Tuning a nanobody against an AIG2-like protein

The target is a gamma-glutamylcyclotransferase AIG2-like domain-containing protein: MLSLFVYGTLGPNRPNAHILENMGGTWATAYVHSELHAKGWGAALGFPGILLNENASTVQGFVFFSENLAQHWTMLDEFEGEGYVRSPVQATLIETGECINTWIYSLK

The starting nanobody, numbered sequentially along its chain, is: QWQLVESGGGLVQAGGSLRLSCTASGFTFSRYNMGWYRQTAGNEREWVALISRKGSTFYADSVKGRFTISRDNAKNTVYLQMNSLKPEDTAVYYCTALPSLQGYDDSDQYWGQGTPVTVSS

Predicted starting complex, target first:
């Protein structure tokens, strides 16, 4: 099953959550090892986001599981666009302790 | 300081049309995705339409085929053409500007003040 780790406004109860939720799917709380960078880092105009670093502390977020993600990757990639890349990442599900391989939009 | 100013809302009969406008200032408009969200009383804001900085469009299923989002980077303006309006389209419509869908913090996404739309049956 395809999944996406989110750490911002795409998350549940956040302004953009329904973009994912309209696909049909489920949420789980999770964390990844990464550096969270505020506005002014990375790409031009200082887009905020995550730099992956397995040695960094954790960033808590959510994994969205949906069989329909494959149909929407092109749209998601375009709207994340400049400054971000869809990258593989290992996330740990908080309720179960399970480690999963998932996707994340991280800073280039 | 940045600003988003919506206009074009009002009262319209079911089956009618409205065109909303949102004019931006205080940031590099061409580097932002733009969108329209709406909110009904007692509910969270919901996405209506998004347009990428490259002009690609994405719509909520409830409005697909009836609403059209467009942008004019020369005028720093995003539009929402709303056709075949239904009473369930009644809401306050908000313009938004966002650098990405995943925005790390709520303050990374800019919002207008909203323009009310009422569709009478």
């Amino acid at each position: 099953m395809l999944s996406l780790f989110v750490y911002g406004t795409l998350g549940p109860n956040r302004p953009n959550a329904h973009i994912l939720e309209n696909m049909g799917g489920t949420w789980a709380t999770a964390y990844v090892h990464s550096e969270l960078h505020a506005k002014g880092w990375g790409a031009a105009l200082g887009f905020p986001g995550i730099l992956l670093n397995e040695n960094a502390s954790t960033v808590q977020g959510f994994v969205f599981f949906s069989e329909n993600l494959a149909q929407h990757w092109t749209m998601l990639d375009e709207f994340e666009g400049e400054g971000y890349v869809r990258s593989p990442v290992q996330a740990t599900l908080i309720e179960t302790g399970e480690c999963i391989n998932t996707w994340i939009y991280s800073l280039k | 300081q940045w600003q988003l100013v919506e206009s074009g809302g009002g009262l319209v009969q079911a089956g009618g049309s409205l065109r909303l406008s949102c004019t931006a200032s205080g940031f590099t408009f061409s580097r932002y995705n733009m969108g329209w969200y709406r909110q009904t009383a007692g509910n969270e804001r919901e996405w209506v339409a998004l347009i990428s900085r490259k002009g690609s469009t994405f719509y909520a299923d409830s409005v697909k085929g009836r609403f059209t989002i467009s942008r004019d980077n020369a005028k720093n303006t995003v539009y929402l053409q709303m056709n075949s309006l239904k009473p369930e389209d009644t809401a306050v419509y908000y313009c938004t500007a966002l650098p990405s869908l995943q925005g790390y913090d709520d303050s990374d996404q800019y919002w207008g003040q909203g323009t009310p739309v009422t569709v009478s049956s």

All structures here, and all judgments of how a change affects binding, are computed rather than measured.

What happens if the binder takes Ser56Tyr in CDR2 and Gln102Phe in CDR3? Ser56 hydrogen-bonds to target Glu78, and Gln102 to target Tyr7 and Glu80. The variant ranks worse, so the starting design remains the parent sequence. The binder shifts, with Phe102 against target Leu10, Leu76, Tyr84 and Tyr105 and Tyr56 only grazing the surface. Lost hydrogen bonds may outweigh the new packing.

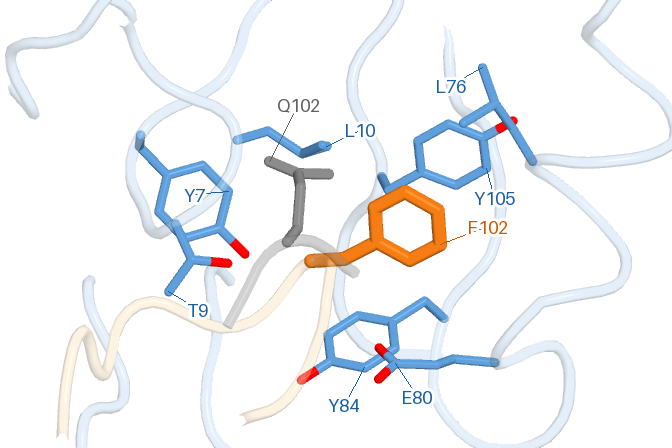
Gln102Phe near target Leu10 and Tyr105, with the old side chain gray, the new one orange and target residues blue. Each close-up shows one of several predicted models, with close polar atoms joined by dashes; the discussion ignores those that don't recur across predictions.

How do Pro99Ile and Ser100Phe fare in CDR3? Pro99 brushes target Phe47, while Ser100 rests on target Glu80 and Tyr84. Predicted binding is essentially unchanged, and neither is kept. Ile99 meets target Phe47 more fully and Phe100 adds target Pro48, so extra contact alone seems insufficient.

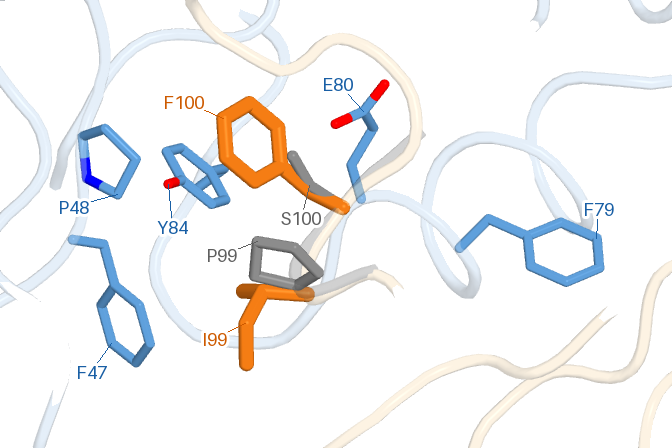
Pro99Ile and Ser100Phe beside target Phe47, Pro48 and Tyr84.

What about Ser52Lys in CDR2 with Asp108Gln in CDR3? Ser52 hydrogen-bonds to target Glu78, and Asp108 forms a salt bridge with target Lys39. This variant ranks far lower and cannot be placed reliably. Lysine might seem to suit a nearby glutamate, but it may be too long here, and the salt bridge is also given up.

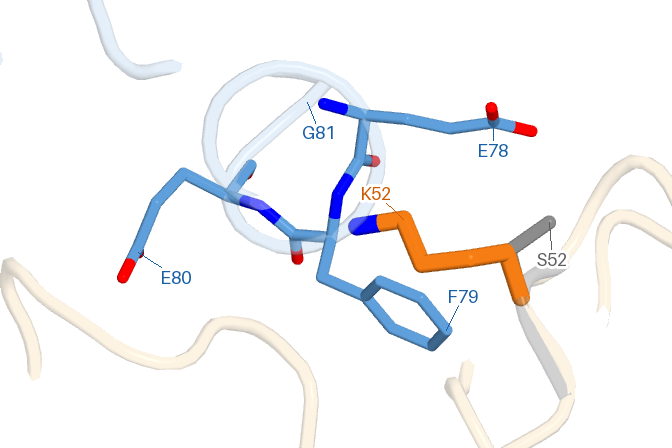
Ser52Lys, laid onto the parent's pose, near target Glu78 and Phe79.

What follows from Arg31Gln in CDR1 and Phe58Arg in CDR2? Arg31 scarcely reaches target Glu82, while Phe58 lies against target Met75 and Phe79. The ranking stays about level, and the parent sequence stands. Gln31 makes no lasting contact, while Arg58 keeps both partners, perhaps because its hydrocarbon stem substitutes for the ring.

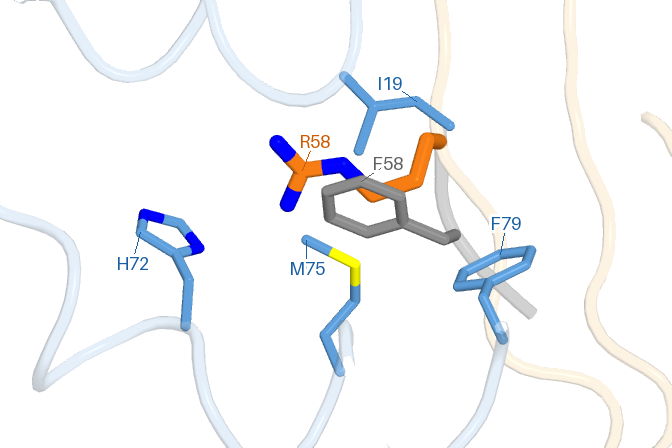
Phe58Arg beside target Met75 and Phe79.

Binder Leu50, in CDR2, sits against target Ile19 and Phe79. What if Leu50Phe is paired with Asp108Gly, at the salt bridge to target Lys39? Predicted binding is reduced. Phe50 keeps its neighbors and adds target His18, but Gly108 holds nothing. The missing charge pair is a plausible cause, though the larger ring could contribute.

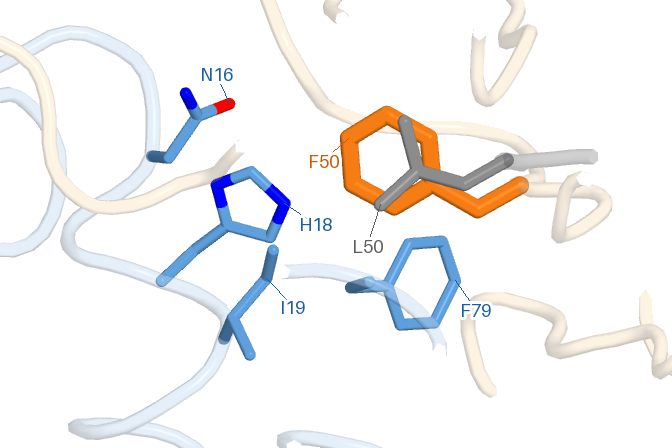
Leu50Phe among target His18, Ile19 and Phe79.

How does the binder respond to Ser100Gly and Gln102Pro? Both old residues touch target Glu80, and Gln102 also bonds to the backbone of target Tyr7. The variant ranks lower. Gly100 keeps only faint contact, while Pro102 still packs and makes a backbone hydrogen bond with target Gly8. Flexible glycine and rigid proline may alter the loop's preferred shape.

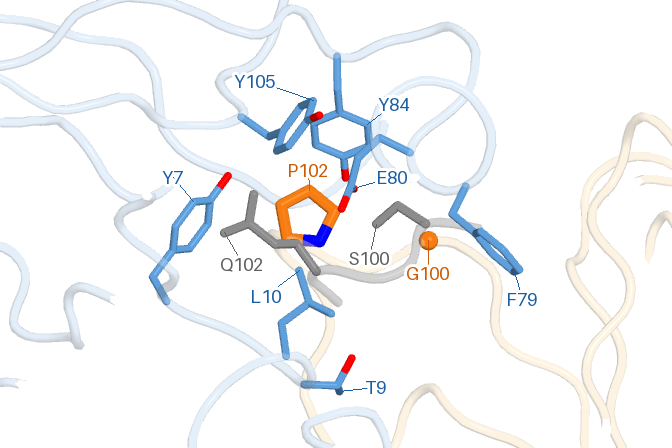
Ser100Gly and Gln102Pro near target Tyr7, Glu80 and Tyr84.

What do Ser52Val and Gln102Leu do? The binder's serine and glutamine hydrogen-bond to target Glu78 and Tyr7, respectively. The pair ranks worse, with no dependable model of the complex. Neither new side chain can form hydrogen bonds, which may matter, but there are no contacts to confirm this.

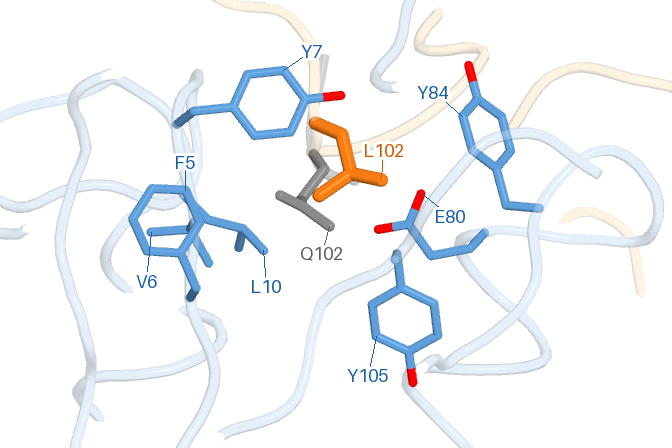
Gln102Leu with target Val6, Tyr7 and Tyr105.

Where does Leu50Gly with Leu98Thr rank? Binder Leu50 covers target Ile19 and Phe79, whereas Leu98 in CDR3 only skims target Asn16. It ranks below the parent sequence. Neither replacement keeps a steady contact, and removing the side chain at position 50 probably leaves a hydrophobic patch less well covered.

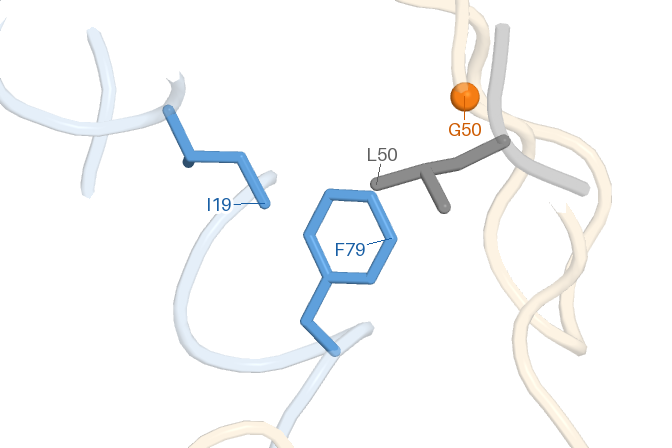
Leu50Gly opposite target Ile19 and Phe79.

What if Gln102Phe comes with Tyr110Trp? Binder Gln102 bonds to target Tyr7 and Glu80, while Tyr110 in CDR3 has no regular partner. Predicted binding is about the same, and neither mutation is adopted. In a shifted pose, Phe102 reaches target Val6, Ile19, Leu20, Leu76 and Tyr105, and Trp110 grazes target Trp41. Binder Leu101 loses its hold on target Thr9 and Leu10, so gains and losses may cancel.

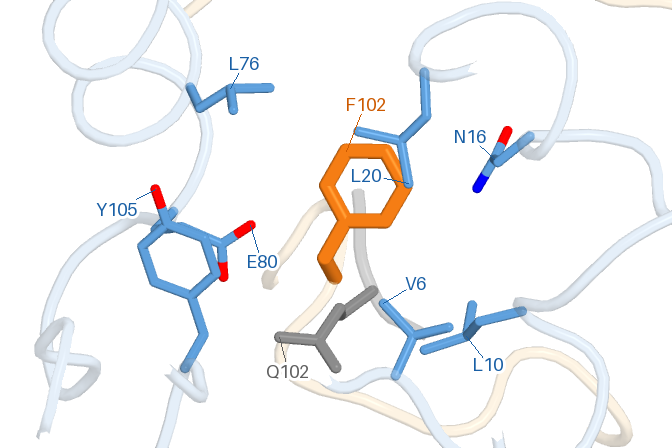
Gln102Phe among target Val6, Leu20, Leu76 and Tyr105.

Asn33 in CDR1 touches target Phe79 and hydrogen-bonds to its backbone, while binder Asp108 pairs with target Lys39. What comes of Asn33Trp and Asp108Arg? Predicted binding is greatly reduced, and no trustworthy pose emerges. Tryptophan may crowd the interface, and arginine would put a positive charge near the target's lysine.

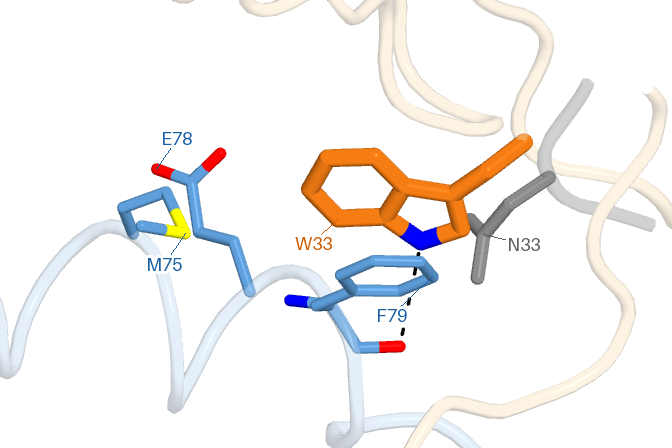
Asn33Trp near target Met75, Glu78 and Phe79.

And Asn33Val with Ser107Tyr? Binder Asn33 has that backbone bond, whereas Ser107 in CDR3 makes no stable contact. The variant ranks worse. Val33 still touches target Phe79 and Tyr107 finds no partner, making the lost hydrogen bond, or lost polarity at position 33, the likelier cause.

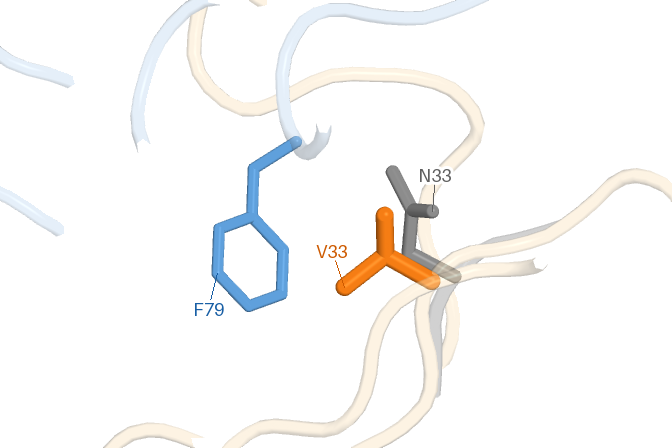
Asn33Val beside target Phe79.

How does Ser52Lys behave alongside Ser100Ile? Binder Ser52 contacts target Glu78 and Phe79, and Ser100 contacts target Glu80 and Tyr84. The result ranks far worse and has no reliable placement. Every variant replacing Ser52 shares that uncertainty, suggesting a need for a small residue, although none changes it alone.

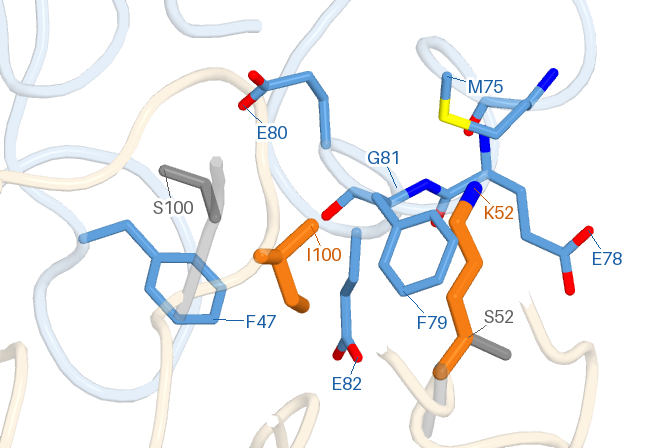
Ser52Lys and Ser100Ile, laid onto the parent's pose, near target Glu78, Phe79 and Glu80.

What is the effect of Arg31Tyr and Ser56Glu? Binder Arg31 lightly touches target Glu82, and Ser56 hydrogen-bonds to target Glu78. The ranking hardly moves, so the starting design is still the parent sequence. Tyr31 meets target Ala43, and Glu56 lies against target Glu78 despite their like charges. New packing, and a bond from binder Arg53 to that glutamate's backbone, may offset the repulsion.

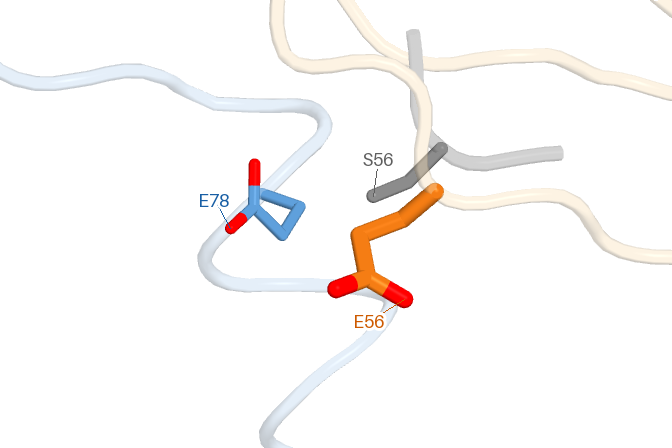
Ser56Glu next to target Glu78.

What if two rings become branched chains, through Phe58Ile and Tyr104Val? Binder Phe58 rests on target Met75 and Phe79, and Tyr104 in CDR3 on target Leu36 and Pro48. Predicted binding is improved, and this variant becomes the parent sequence. Both replacements keep those partners, Ile58 adds target Ile19, and framework Tyr37 gains contact with target Pro15. Compact hydrophobic groups may let the surfaces settle together, though neither mutation can be credited separately.

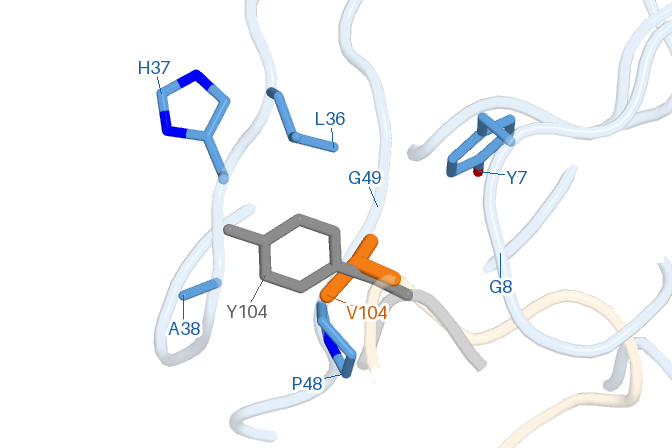
Tyr104Val near target Leu36, Ala38 and Pro48.

How do Arg53Tyr in CDR2 and Gly103Ser in CDR3 affect this parent sequence? Arg53 just reaches target Glu78, Gly81 and Glu82, and Gly103 now only brushes target Tyr7, Gly8 and Thr9. The variant ranks higher, and both mutations carry forward. Tyr53 packs against the residues arginine skimmed, and Ser103 makes a backbone-to-backbone hydrogen bond with target Thr9. Either could firm up a loose contact.

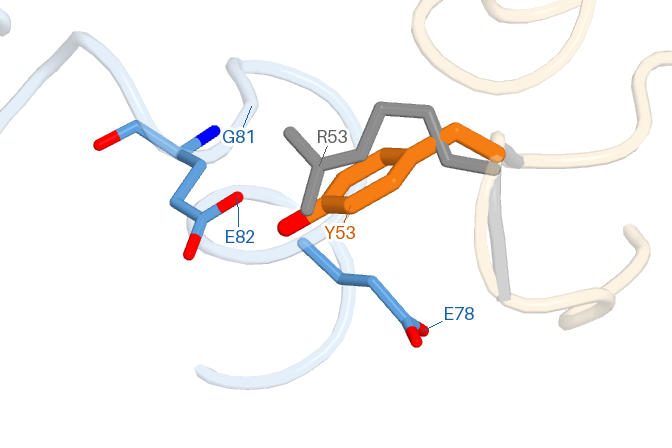
Arg53Tyr beside target Glu78, Gly81 and Glu82.

What happens on adding Asn33Asp and Gln102Phe? Binder Asn33 bonds to the backbone of target Phe79, and Gln102 here to those of target Phe5, Tyr7 and Gly8. The variant ranks better and takes over as the parent sequence. Those bonds disappear, and Phe102 nestles against target Leu10, Glu80, Tyr84 and Tyr105. Asp33 touches target Phe79 but sits near the like-charged target Glu80, so its contacts do not explain the gain. Since earlier Gln102Phe variants rank lower or level, any benefit from the ring probably depends on the surrounding sequence.

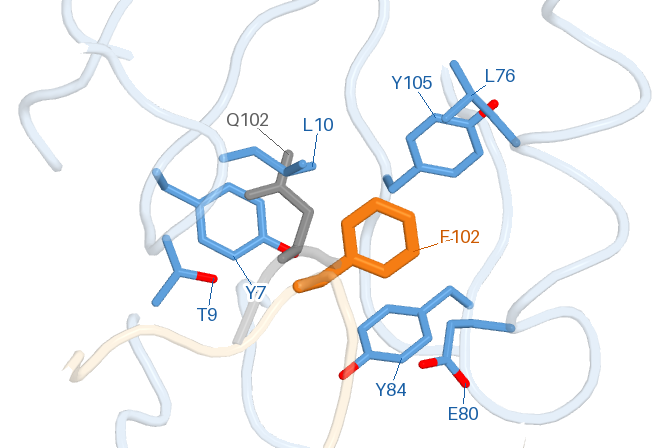
Gln102Phe among target Leu10, Glu80, Tyr84 and Tyr105.

What about Asp33Thr with the reversion Tyr53Arg? Binder Asp33 lies on target Phe79, and Tyr53 now on target Phe47. Predicted binding is sharply reduced. Thr33 retains its partner and Arg53 meets target Glu82, but the binder moves and its Ser100 loses contacts with target Pro48 and Tyr84. Either old residue may help hold the parent's orientation.

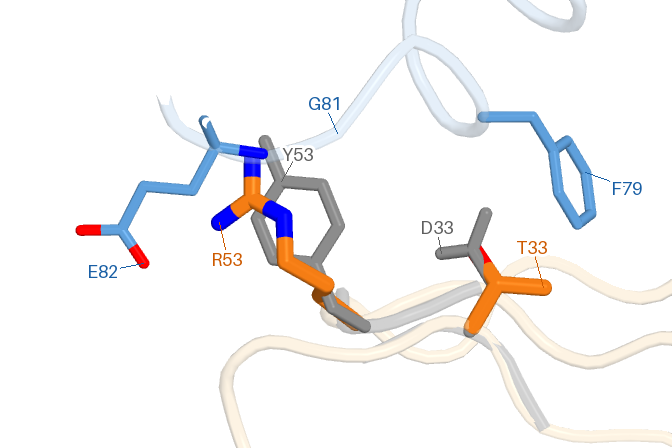
Asp33Thr and Tyr53Arg near target Phe79 and Glu82, with the parent laid onto the new pose.

How do Asp33Leu and Ser103Asp compare with the parent sequence? There, binder Asp33 touches target Phe79, and Ser103 bonds through its backbone to target Thr9. This variant ranks far lower. Leu33 stays on target Phe79, but the pose changes and Asp103 moves to target Gly49, Ile50, Tyr84 and Tyr105. Binder Ser100 again loses contacts, suggesting that the new interactions cannot repay the disturbance to CDR3.

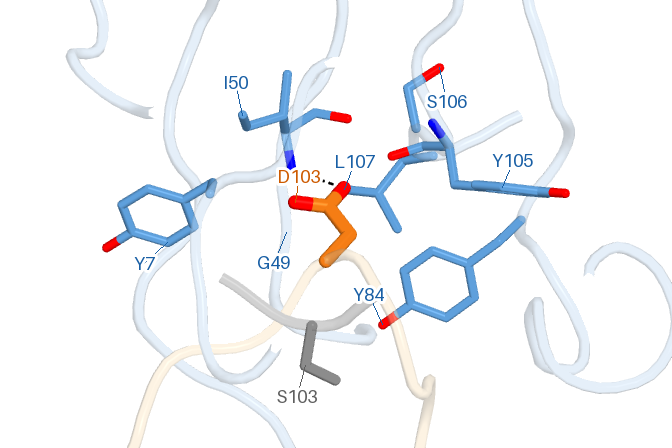
Ser103Asp near target Gly49, Ile50 and Tyr105, with the parent laid onto the new pose.

The best design carries Asn33Asp, Arg53Tyr, Phe58Ile, Gln102Phe, Gly103Ser and Tyr104Val, has a confidently modelled interface and ranks far better than the start: QWQLVESGGGLVQAGGSLRLSCTASGFTFSRYDMGWYRQTAGNEREWVALISYKGSTIYADSVKGRFTISRDNAKNTVYLQMNSLKPEDTAVYYCTALPSLFSVDDSDQYWGQGTPVTVSS

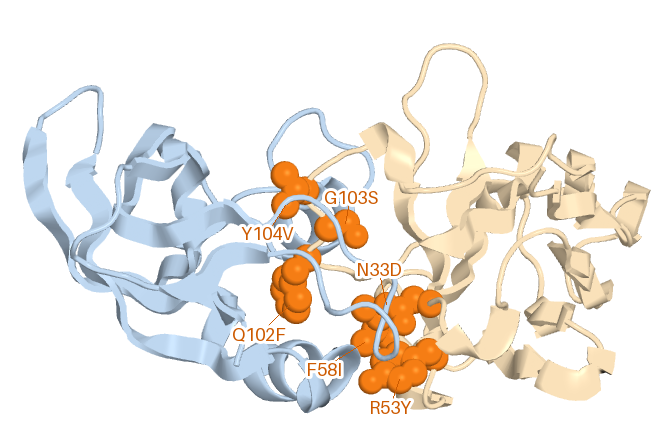
The final complex, with the target pale blue, the binder pale orange and side chains that differ from the start as orange spheres.

The predictions favor a binder that surrounds target Phe79 with modestly sized side chains: hydrophobic Leu50 and Ile58, small Ser52 and polar Asp33. In CDR3 they favor Leu101 and, in this setting, aromatic Phe102 against target Leu10 and Glu80, a backbone bond from Ser103 to target Thr9, and compact Val104 by target Leu36. Acidic binder residues Asp106 and Asp108 pair with target Arg14 and Lys39, while framework Trp47 covers target His18 and Ile19, though positions 47, 101 and 106 are never varied.

The predictions disfavor enlarging binder position 52, stripping the side chain from 50, removing the acid at 108, placing hydrophobic residues at 33, and putting proline at 102 or aspartate at 103. Because the mutations come in pairs, each of these preferences is an inference.